Designing a minibinder for the antirestriction protein KlcA

The target is the antirestriction protein KlcA from Xenorhabdus.

Target sequence: MLSGIEPITKKEIRYDRMLAFLPRHFGHYFMNAETYLYNWMDRYAEDYNGDSYSYYELSNQSILICPDSGYSLWSENGSSFKDLSPEQVGITATLFLLNHFIFKTYEQEPKMSEQFSQKYEGLMDYGAGLGQEIWTPIRALID

Starting binder: DDRIALLLNIDRVVRKAIRSYNKEHGMPSSARIAFEEEFADELSELFEEAEDFDDPDELFERLEEILERLFRKYGIDSDFFDEFIDRLERHFRR

Predicted starting complex, target first:
């Protein structure tokens, strides 16, 4: 165990606070974020036909959005993995979501883009801390 | 808070409608995705305009203009548009 490295924890957003989650983290893009997530899941999650989502804020100021179910995923880089857990799917989808908004905001809203980059790196750190068995498929899908 | 909830619900209702249309009429997935992204962009702009939330009738007129333009752009049947707009008005203006 590496002493001196604080574990990254996640806190589930309560139902009565979920309305504010997307505007807090995506600003005026909050509807775009929801649209992108749903279309990403439609395309890359096998047998996906809608789901319920849980929202998390991480202790390093990042975020995570997880479906209730696990799915098999594929990505445009040719990677494919069967039966990933809800958390593995959530980390993958949230990383793609954040990356999309990094580049959407890069030229016109560079401060917002930097905030998305910091969240992306924070979620990468969280995922890497879950252990190689959990992290390796996620890392391969986003490569 | 109330206008965040309103816009999210409008976006979700419109997304559901376009996906239902796609199932019935075979709209290409790329066209459906482009529609949904363009509508979300329009709603993002409305959210940033403070005056759009001073008058509910003005908000609905803006939404109708946006939806009419997008339905026409993507070739969505005018009867479907008319029925959807009537349903949207009844649902959200009450």

All structures and binding effects here are computed and would need confirmation by experiment.

1. With the binder's Ile33 changed to Val and Phe47 to Tyr, predicted binding improves. Both lie in helix 2. Ile33 only grazes the target's Asn39, whereas the shorter Val rests against it, and Tyr47 keeps the aromatic contact with the target's His28 and Phe30. A closer fit may explain the gain, though neither replacement is tested alone. This candidate becomes the incumbent, the best design so far and the basis for the next.

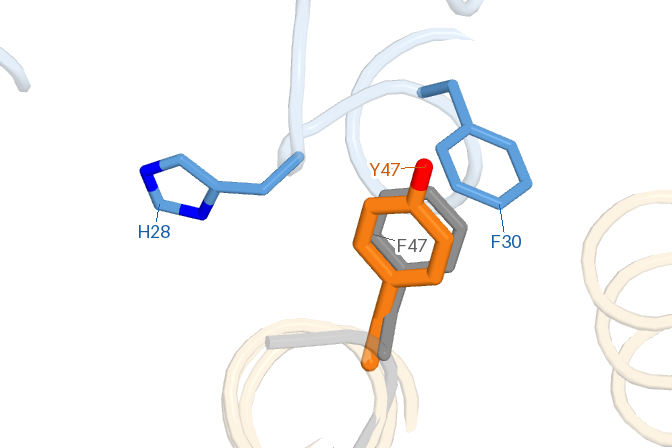
Phe47 to Tyr beside the target's His28 and Phe30, with the old side chain gray, the new one orange and target residues blue. Only one of the repeated predictions is pictured each time, with dashes for its possible hydrogen bonds; the description keeps to bonds found in a majority of the models.

2. Changing Glu36 to Asp, Ala40 to Gly, Asp41 to Glu and Glu48 to Arg gives a large predicted regression from the incumbent. No reliable bound structure emerges. In the incumbent, Glu36 hydrogen-bonds to the target's Asn39, while Asp41 bonds to its Asn32 and pairs with its Lys104. Altered side-chain lengths could upset these bonds, and glycine could loosen helix 2.

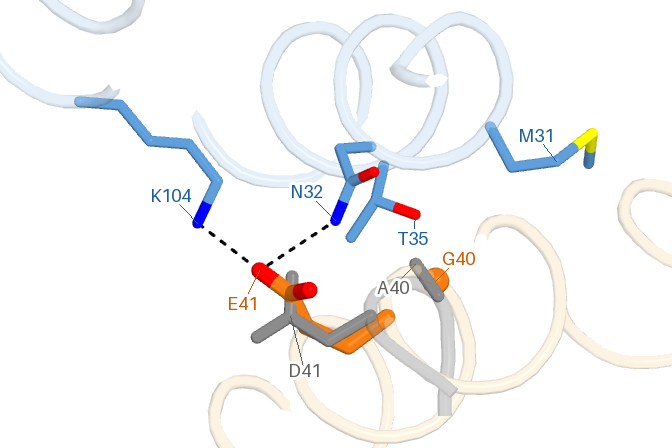
Asp41 to Glu and Ala40 to Gly, with the target's Met31, Asn32, Thr35 and Lys104.

3. The computed effect of Ile4 to Val, Arg19 to Lys, Ser44 to Thr and Phe81 to Tyr is strongly detrimental. Lys19 keeps the salt bridge to the target's Asp42 but loses the hydrogen bond to Asn39. Thr44 gives up serine's bonds to the target's His28 and bonds to Asn32 instead. The salt bridges from the binder's Arg15 and Asp41 also disappear, suggesting that even conservative replacements can unsettle the polar network.

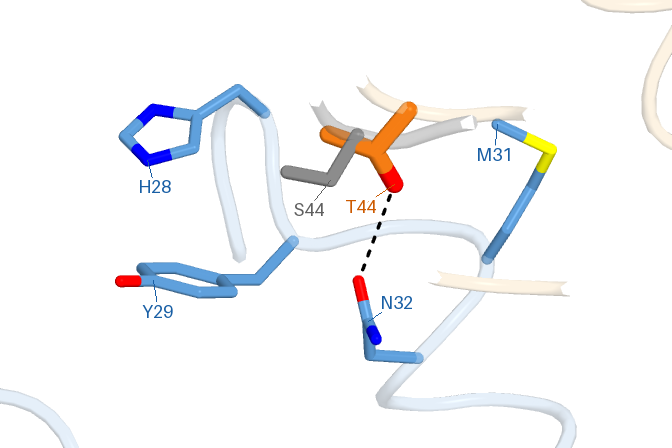
Ser44 to Thr, with the target's His28, Tyr29, Met31 and Asn32.

4. In the candidate with Leu7 to Met and Leu8 to Phe, predicted binding is enhanced. In helix 1, Met7 adds the target's Phe30 to an existing contact with Met31. Leu8 meets only the target's Phe30, but Phe8 also reaches Leu19, Leu22, Pro23 and Glu34. The flexible chain and broad ring probably cover this largely hydrophobic patch more fully. Both are carried forward in the new incumbent.

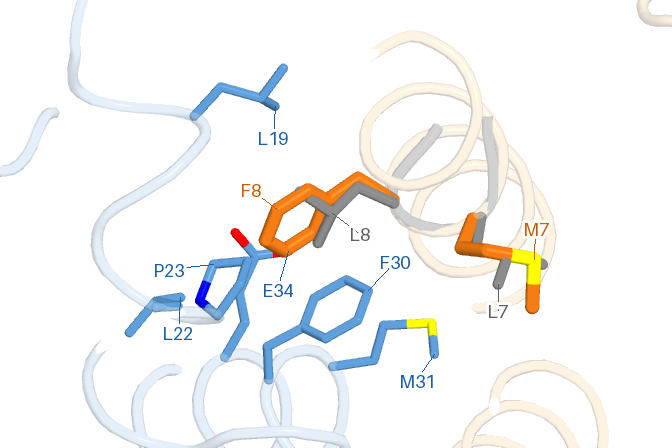
Leu8 to Phe and Leu7 to Met, with the target's Leu19, Leu22, Pro23, Phe30, Met31 and Glu34.

5. With Arg15 to Tyr and Glu37 to Asp, modelled binding weakens sharply. Tyr15 still lies against the target's Tyr38 but loses arginine's salt bridge to Glu34 and hydrogen bond to Thr35. Asp37 gains bonds to the target's Asn32 and Lys104, yet binder residues 4, 7 and 8 lose some hydrophobic contact. Helix 1 may be less well seated.

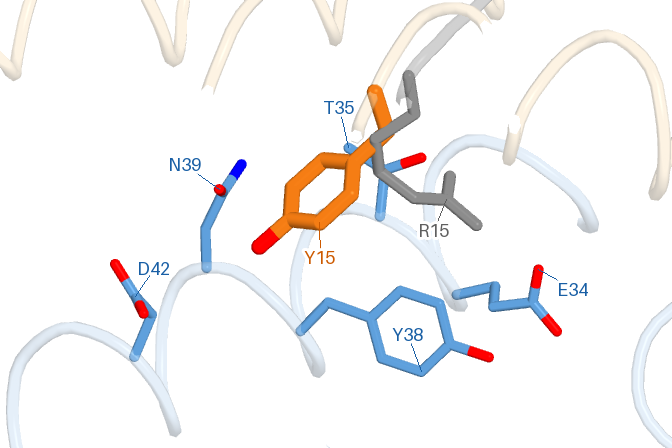
Arg15 to Tyr, with the target's Glu34, Thr35, Tyr38, Asn39 and Asp42.

6. Changing Ile4 to Phe, Ala5 to Gly, Asp11 to Asn and Arg15 to Met leaves predicted binding about level with the incumbent, which stays. Phe4 extends to the target's Ala20, while Gly5 nearly loses Leu19. Asn11 keeps the hydrogen bond to the target's Thr35 and removes a negative charge near Glu34. Met15 trades arginine's polar bonds for packing against the target's Thr35 and Tyr38. Gains and losses may cancel, and the Arg15 salt bridge appears dispensable in this combination.

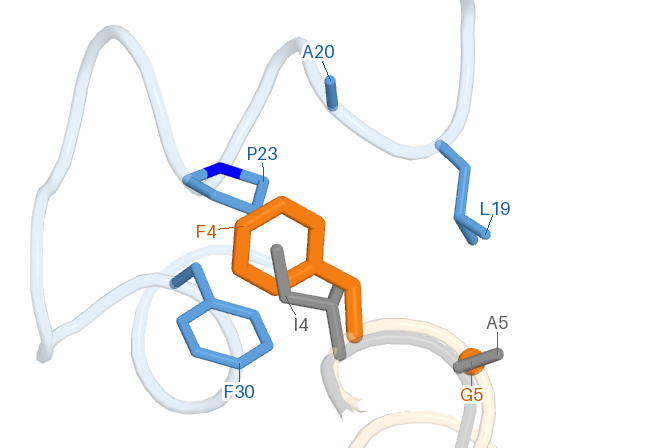
Ile4 to Phe and Ala5 to Gly, with the target's Leu19, Ala20, Pro23 and Phe30.

7. The expected effect of Met7 to Gln, Arg12 to Val, Arg32 to His and Glu37 to Ala is very unfavorable. The binder's placement becomes uncertain. Gln brings a polar group to a position facing the target's Phe30 and Met31, Val cannot reproduce the Arg12 salt bridge to Glu34, and His may be too short for the Arg32 bond to Asn39. Any of these could contribute.

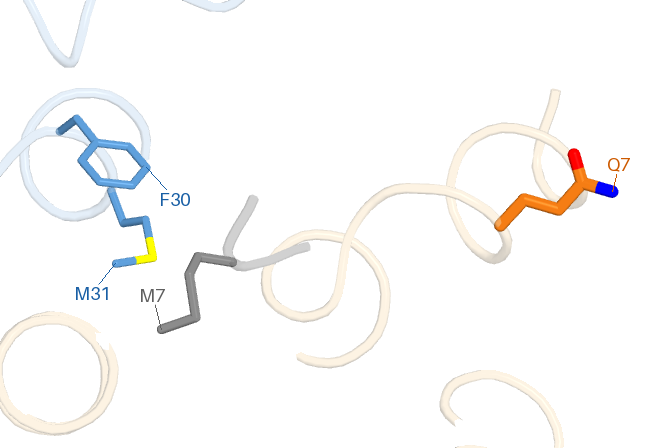
Met7 to Gln beside the target's Phe30 and Met31, with the candidate laid onto the incumbent's pose.

8. For Ile4 to Tyr with Tyr47 to Thr, computed binding is greatly diminished. Tyr4 keeps the target's Pro23 and Phe30 but loses Leu19, and the small Thr47 no longer reaches His28. The binder's Asp11 hydrogen bond and Asp41 salt bridge also go. Since Phe4 is tolerated in candidate 6, a ring at position 4 seems an insufficient explanation; the added hydroxyl or the missing ring at 47 may matter more.

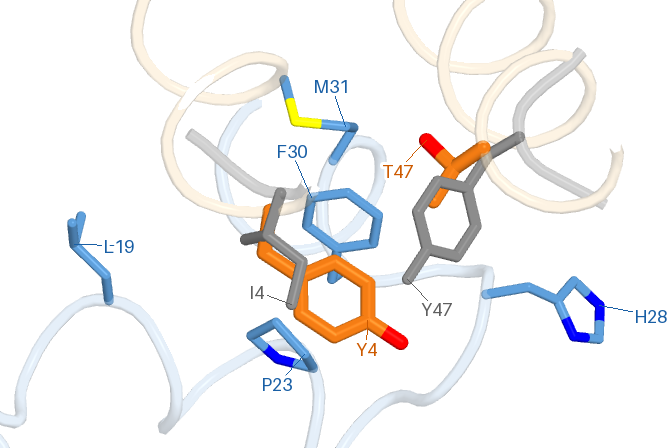
Ile4 to Tyr and Tyr47 to Thr, with the target's Leu19, Pro23, His28, Phe30 and Met31.

9. With Glu36 to Tyr and Glu37 to Tyr, predicted binding falls steeply. The complex cannot be modelled with confidence. In the incumbent, Glu36 bonds to the target's Asn39 and Glu37 just brushes Asn32 and Thr35. Neighboring rings may fit this polar stretch poorly.

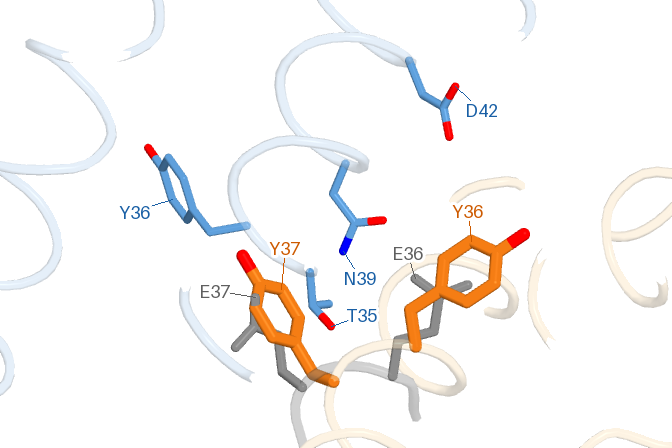
The binder's Glu37 to Tyr and Glu36 to Tyr, with the target's Thr35, Tyr36, Asn39 and Asp42.

10. Changing Ala40 to Phe and Leu43 to Asp is a major predicted setback. No dependable binding arrangement is found. Ala40 sits against the target's Asn32, where a ring may be crowded. Leu43 covers the target's Met31, and burying a carboxylate against that nonpolar side chain would probably be costly.

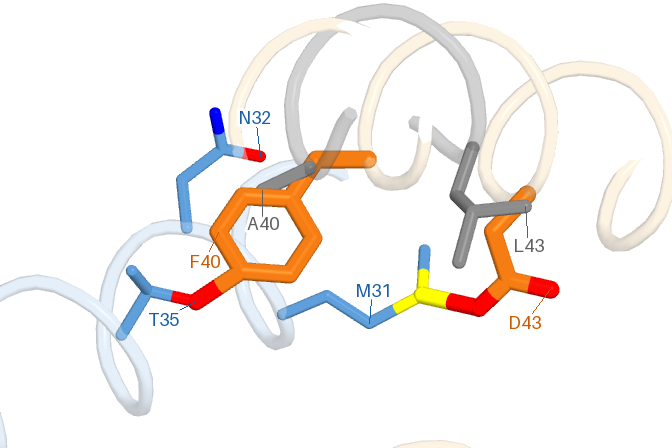
Ala40 to Phe and Leu43 to Asp, with the target's Met31, Asn32 and Thr35.

11. The modelled effect of Glu36 to Ala, Glu37 to Phe, Asp41 to Trp and Tyr47 to Phe is severely detrimental. The binding geometry is unresolved. Phe47 restores a starting residue that made the same contacts as Tyr. The likelier cause is the loss of acidic side chains in helix 2, including those bonding to the target's Asn39, Asn32 and Lys104.

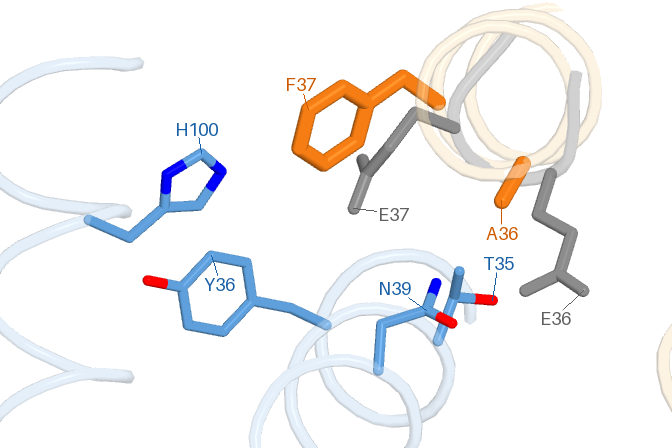
Glu37 to Phe and Glu36 to Ala near the target's Thr35, Tyr36, Asn39 and His100, with the candidate laid onto the incumbent's pose.

12. In the candidate with Arg12 to Tyr and Glu48 to Asp, expected binding is much reduced. There is no trustworthy structure to inspect. Tyr lacks the charge that pairs Arg12 with the target's Glu34, and the shorter Asp may lose contact with His28.

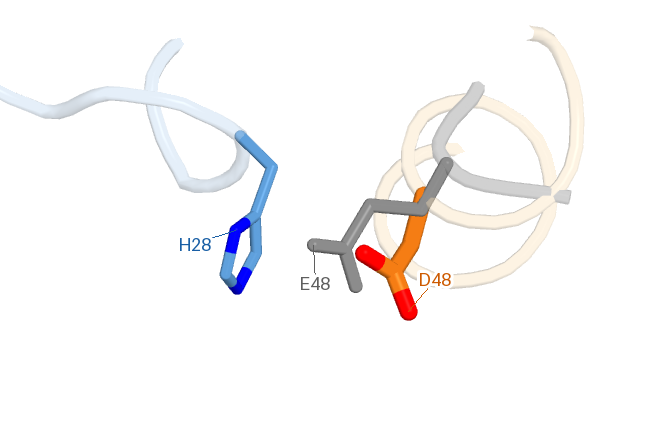
Glu48 to Asp beside the target's His28.

13. With Phe8 to Ile, Arg12 to Tyr, Asp41 to Glu and Glu48 to Gln, predicted binding weakens greatly. The binder again has no well-defined position. Ile probably covers less of the target's hydrophobic patch than Phe8, and the charge at 12 is again missing. Glu41 also appears in candidate 2, but neither case isolates it.

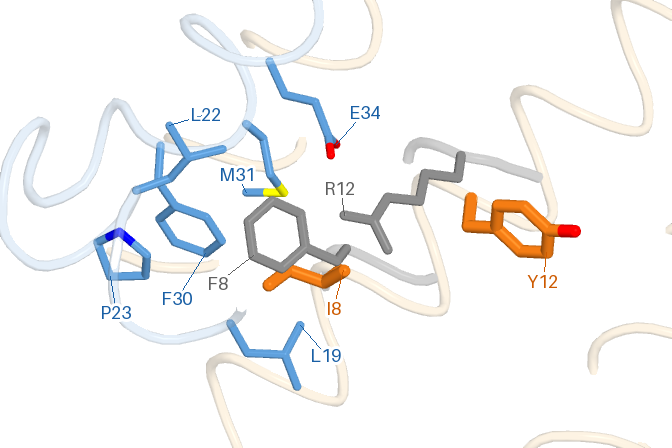
Phe8 to Ile and Arg12 to Tyr, with the target's Leu19, Leu22, Pro23, Phe30, Met31 and Glu34.

14. Changing Ala40 to Leu and Ser44 to Asn puts computed binding far below the incumbent's. The docking is too uncertain to assign contacts. Both replacements enlarge small residues on the same face of helix 2. Like Thr earlier, Asn may fail to reproduce the bonds from Ser44 to the target's His28 and its backbone.

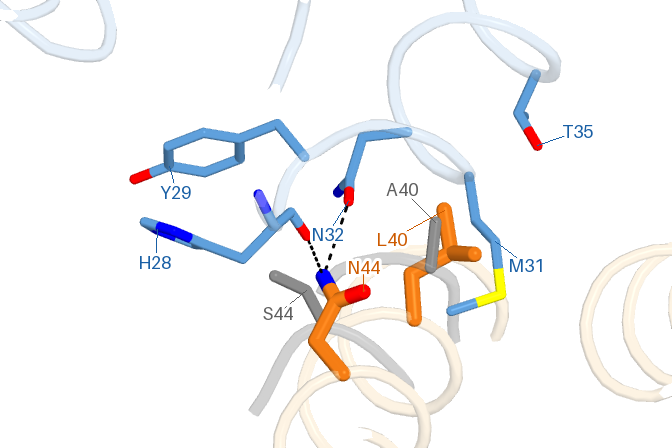
Ser44 to Asn and Ala40 to Leu, with the target's His28, Tyr29, Met31, Asn32 and Thr35.

15. The predicted effect of Val33 to His, Ala40 to Asn, Leu43 to Met and Tyr47 to Ile is strongly adverse. No convincing complex results. The replacements alter helix 2 where it meets the target's Asn39, Asn32, Met31, His28 and Phe30. Added bulk at 33 and 40 or the lost ring at 47 could be responsible.

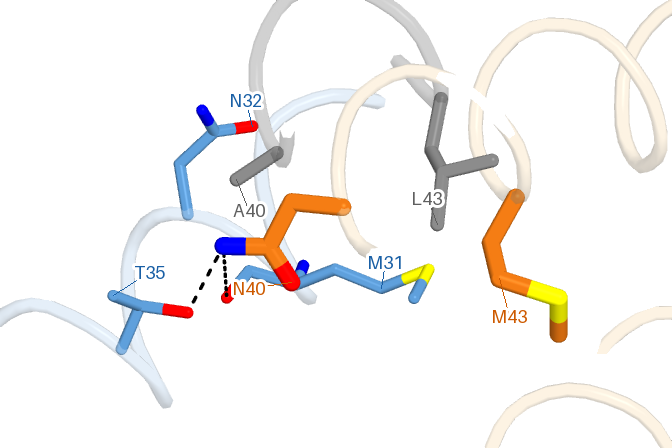
Ala40 to Asn and Leu43 to Met, with the target's Met31, Asn32 and Thr35.

16. For Arg15 to Lys with Ala40 to Leu, modelled binding is sharply diminished. Lys15 keeps the bond to the target's Thr35 but loses Glu34 and Tyr38. Leu40 touches more of the target, adding Met31 and Thr35, while the binder's Phe8 loses the target's Leu22 and Pro23. Extra bulk in one place may shift the binder away from good packing elsewhere.

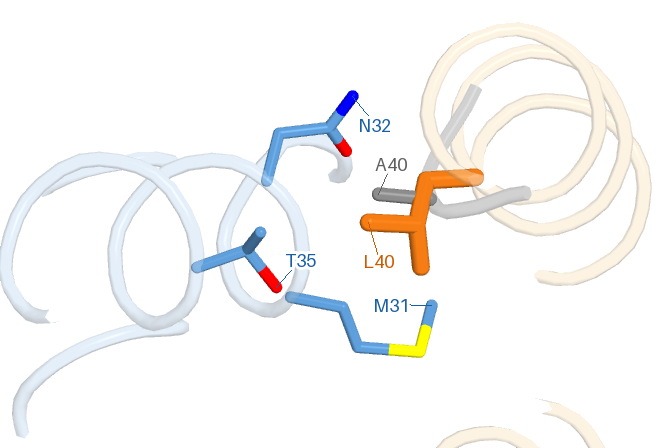
Ala40 to Leu, with the target's Met31, Asn32 and Thr35.

17. With Arg12 to Val and Arg15 to Gln, expected binding drops heavily. The bound orientation is unclear. Both arginines pair with the target's Glu34 in the incumbent, so this candidate plausibly suffers from leaving that carboxylate without either partner.

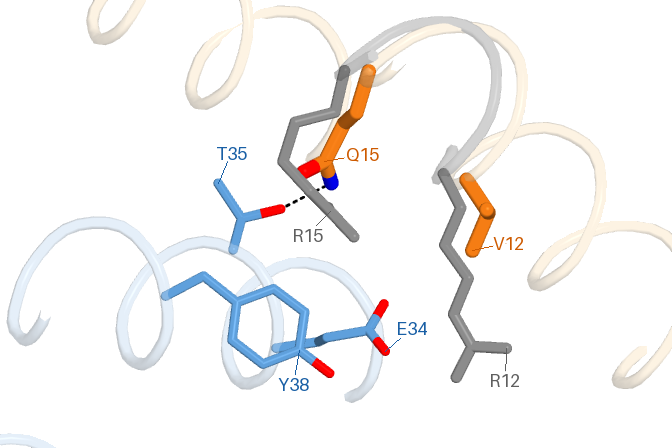
Arg15 to Gln and Arg12 to Val, with the target's Glu34, Thr35 and Tyr38.

18. Changing Asp1 to Glu, Arg12 to Thr, Arg15 to His and Val33 to Ala gives a large computed regression. Glu1 and Thr12 make no lasting contact, while Ala33 still meets the target's Asn39. His15 bonds to the target's Thr35 but misses Glu34 and Tyr38. Losing both salt bridges to Glu34 is again a likely cause.

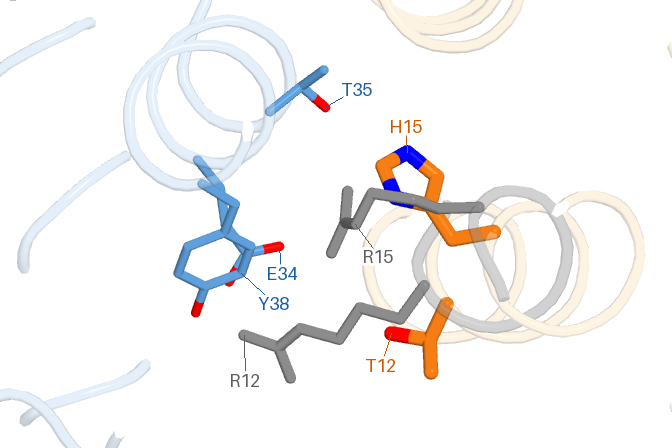
Arg15 to His and Arg12 to Thr, with the target's Glu34, Thr35 and Tyr38.

19. The predicted effect of Leu6 to Ile, Asp11 to Leu, Glu48 to Arg and Ala50 to His is favorable. Leu11 gives up the hydrogen bond to the target's Thr35 but keeps contact with Met31 and removes a negative charge beside Glu34. Nonpolar packing without that repulsion may explain the gain, although no replacement is isolated. Arg48, also present in candidate 2, rests on the target's His28 as Glu did. Ile6 and His50 make no persistent target contact. All four are carried forward.

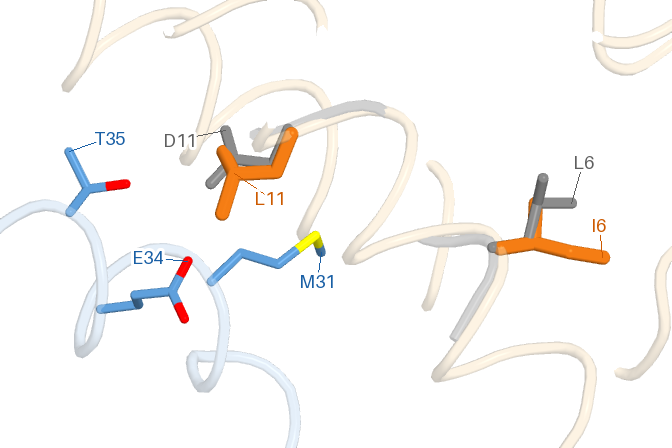
Asp11 to Leu and Leu6 to Ile, with the target's Met31, Glu34 and Thr35.

Candidate 19 is the best design overall, and it also inherits the replacements of candidates 1 and 4. It has a confidently modelled interface and is predicted to bind far better than the starting design.

Final binder: DDRIAIMFNILRVVRKAIRSYNKEHGMPSSARVAFEEEFADELSELYREHEDFDDPDELFERLEEILERLFRKYGIDSDFFDEFIDRLERHFRR

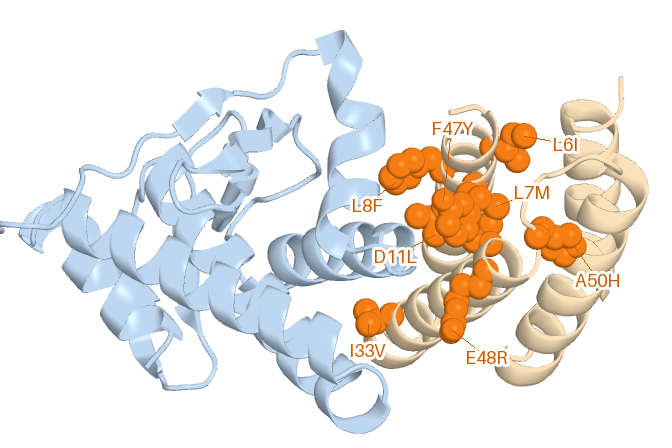
The final complex, with the target pale blue, the binder pale orange and side chains that differ from the start as orange spheres.

The predictions favor a binder that covers the target's Leu19, Leu22, Pro23, Phe30 and Met31 with hydrophobic side chains: Ile4, Met7, an aromatic Phe8, Leu11 and Leu43. Beside this patch, they favor Arg12 and Arg15 facing the target's Glu34, although Met15 is tolerated in one combination. At the target's His28, they favor a small hydrogen-bonding Ser44 and a ring at 47.

The polar contacts of the best design come also from Arg19, Arg32 and Glu36 at the target's Asn39, Arg19 at Asp42, and Asp41 at Asn32 and Lys104, with compact Val33 and Ala40 packed alongside. The predictions argue against removing Arg12, changing Ala40 or Ser44, placing bulky rings at 36 and 37, or putting polar groups at 7 and 43. Because every candidate combines replacements, these preferences remain inferences about individual positions.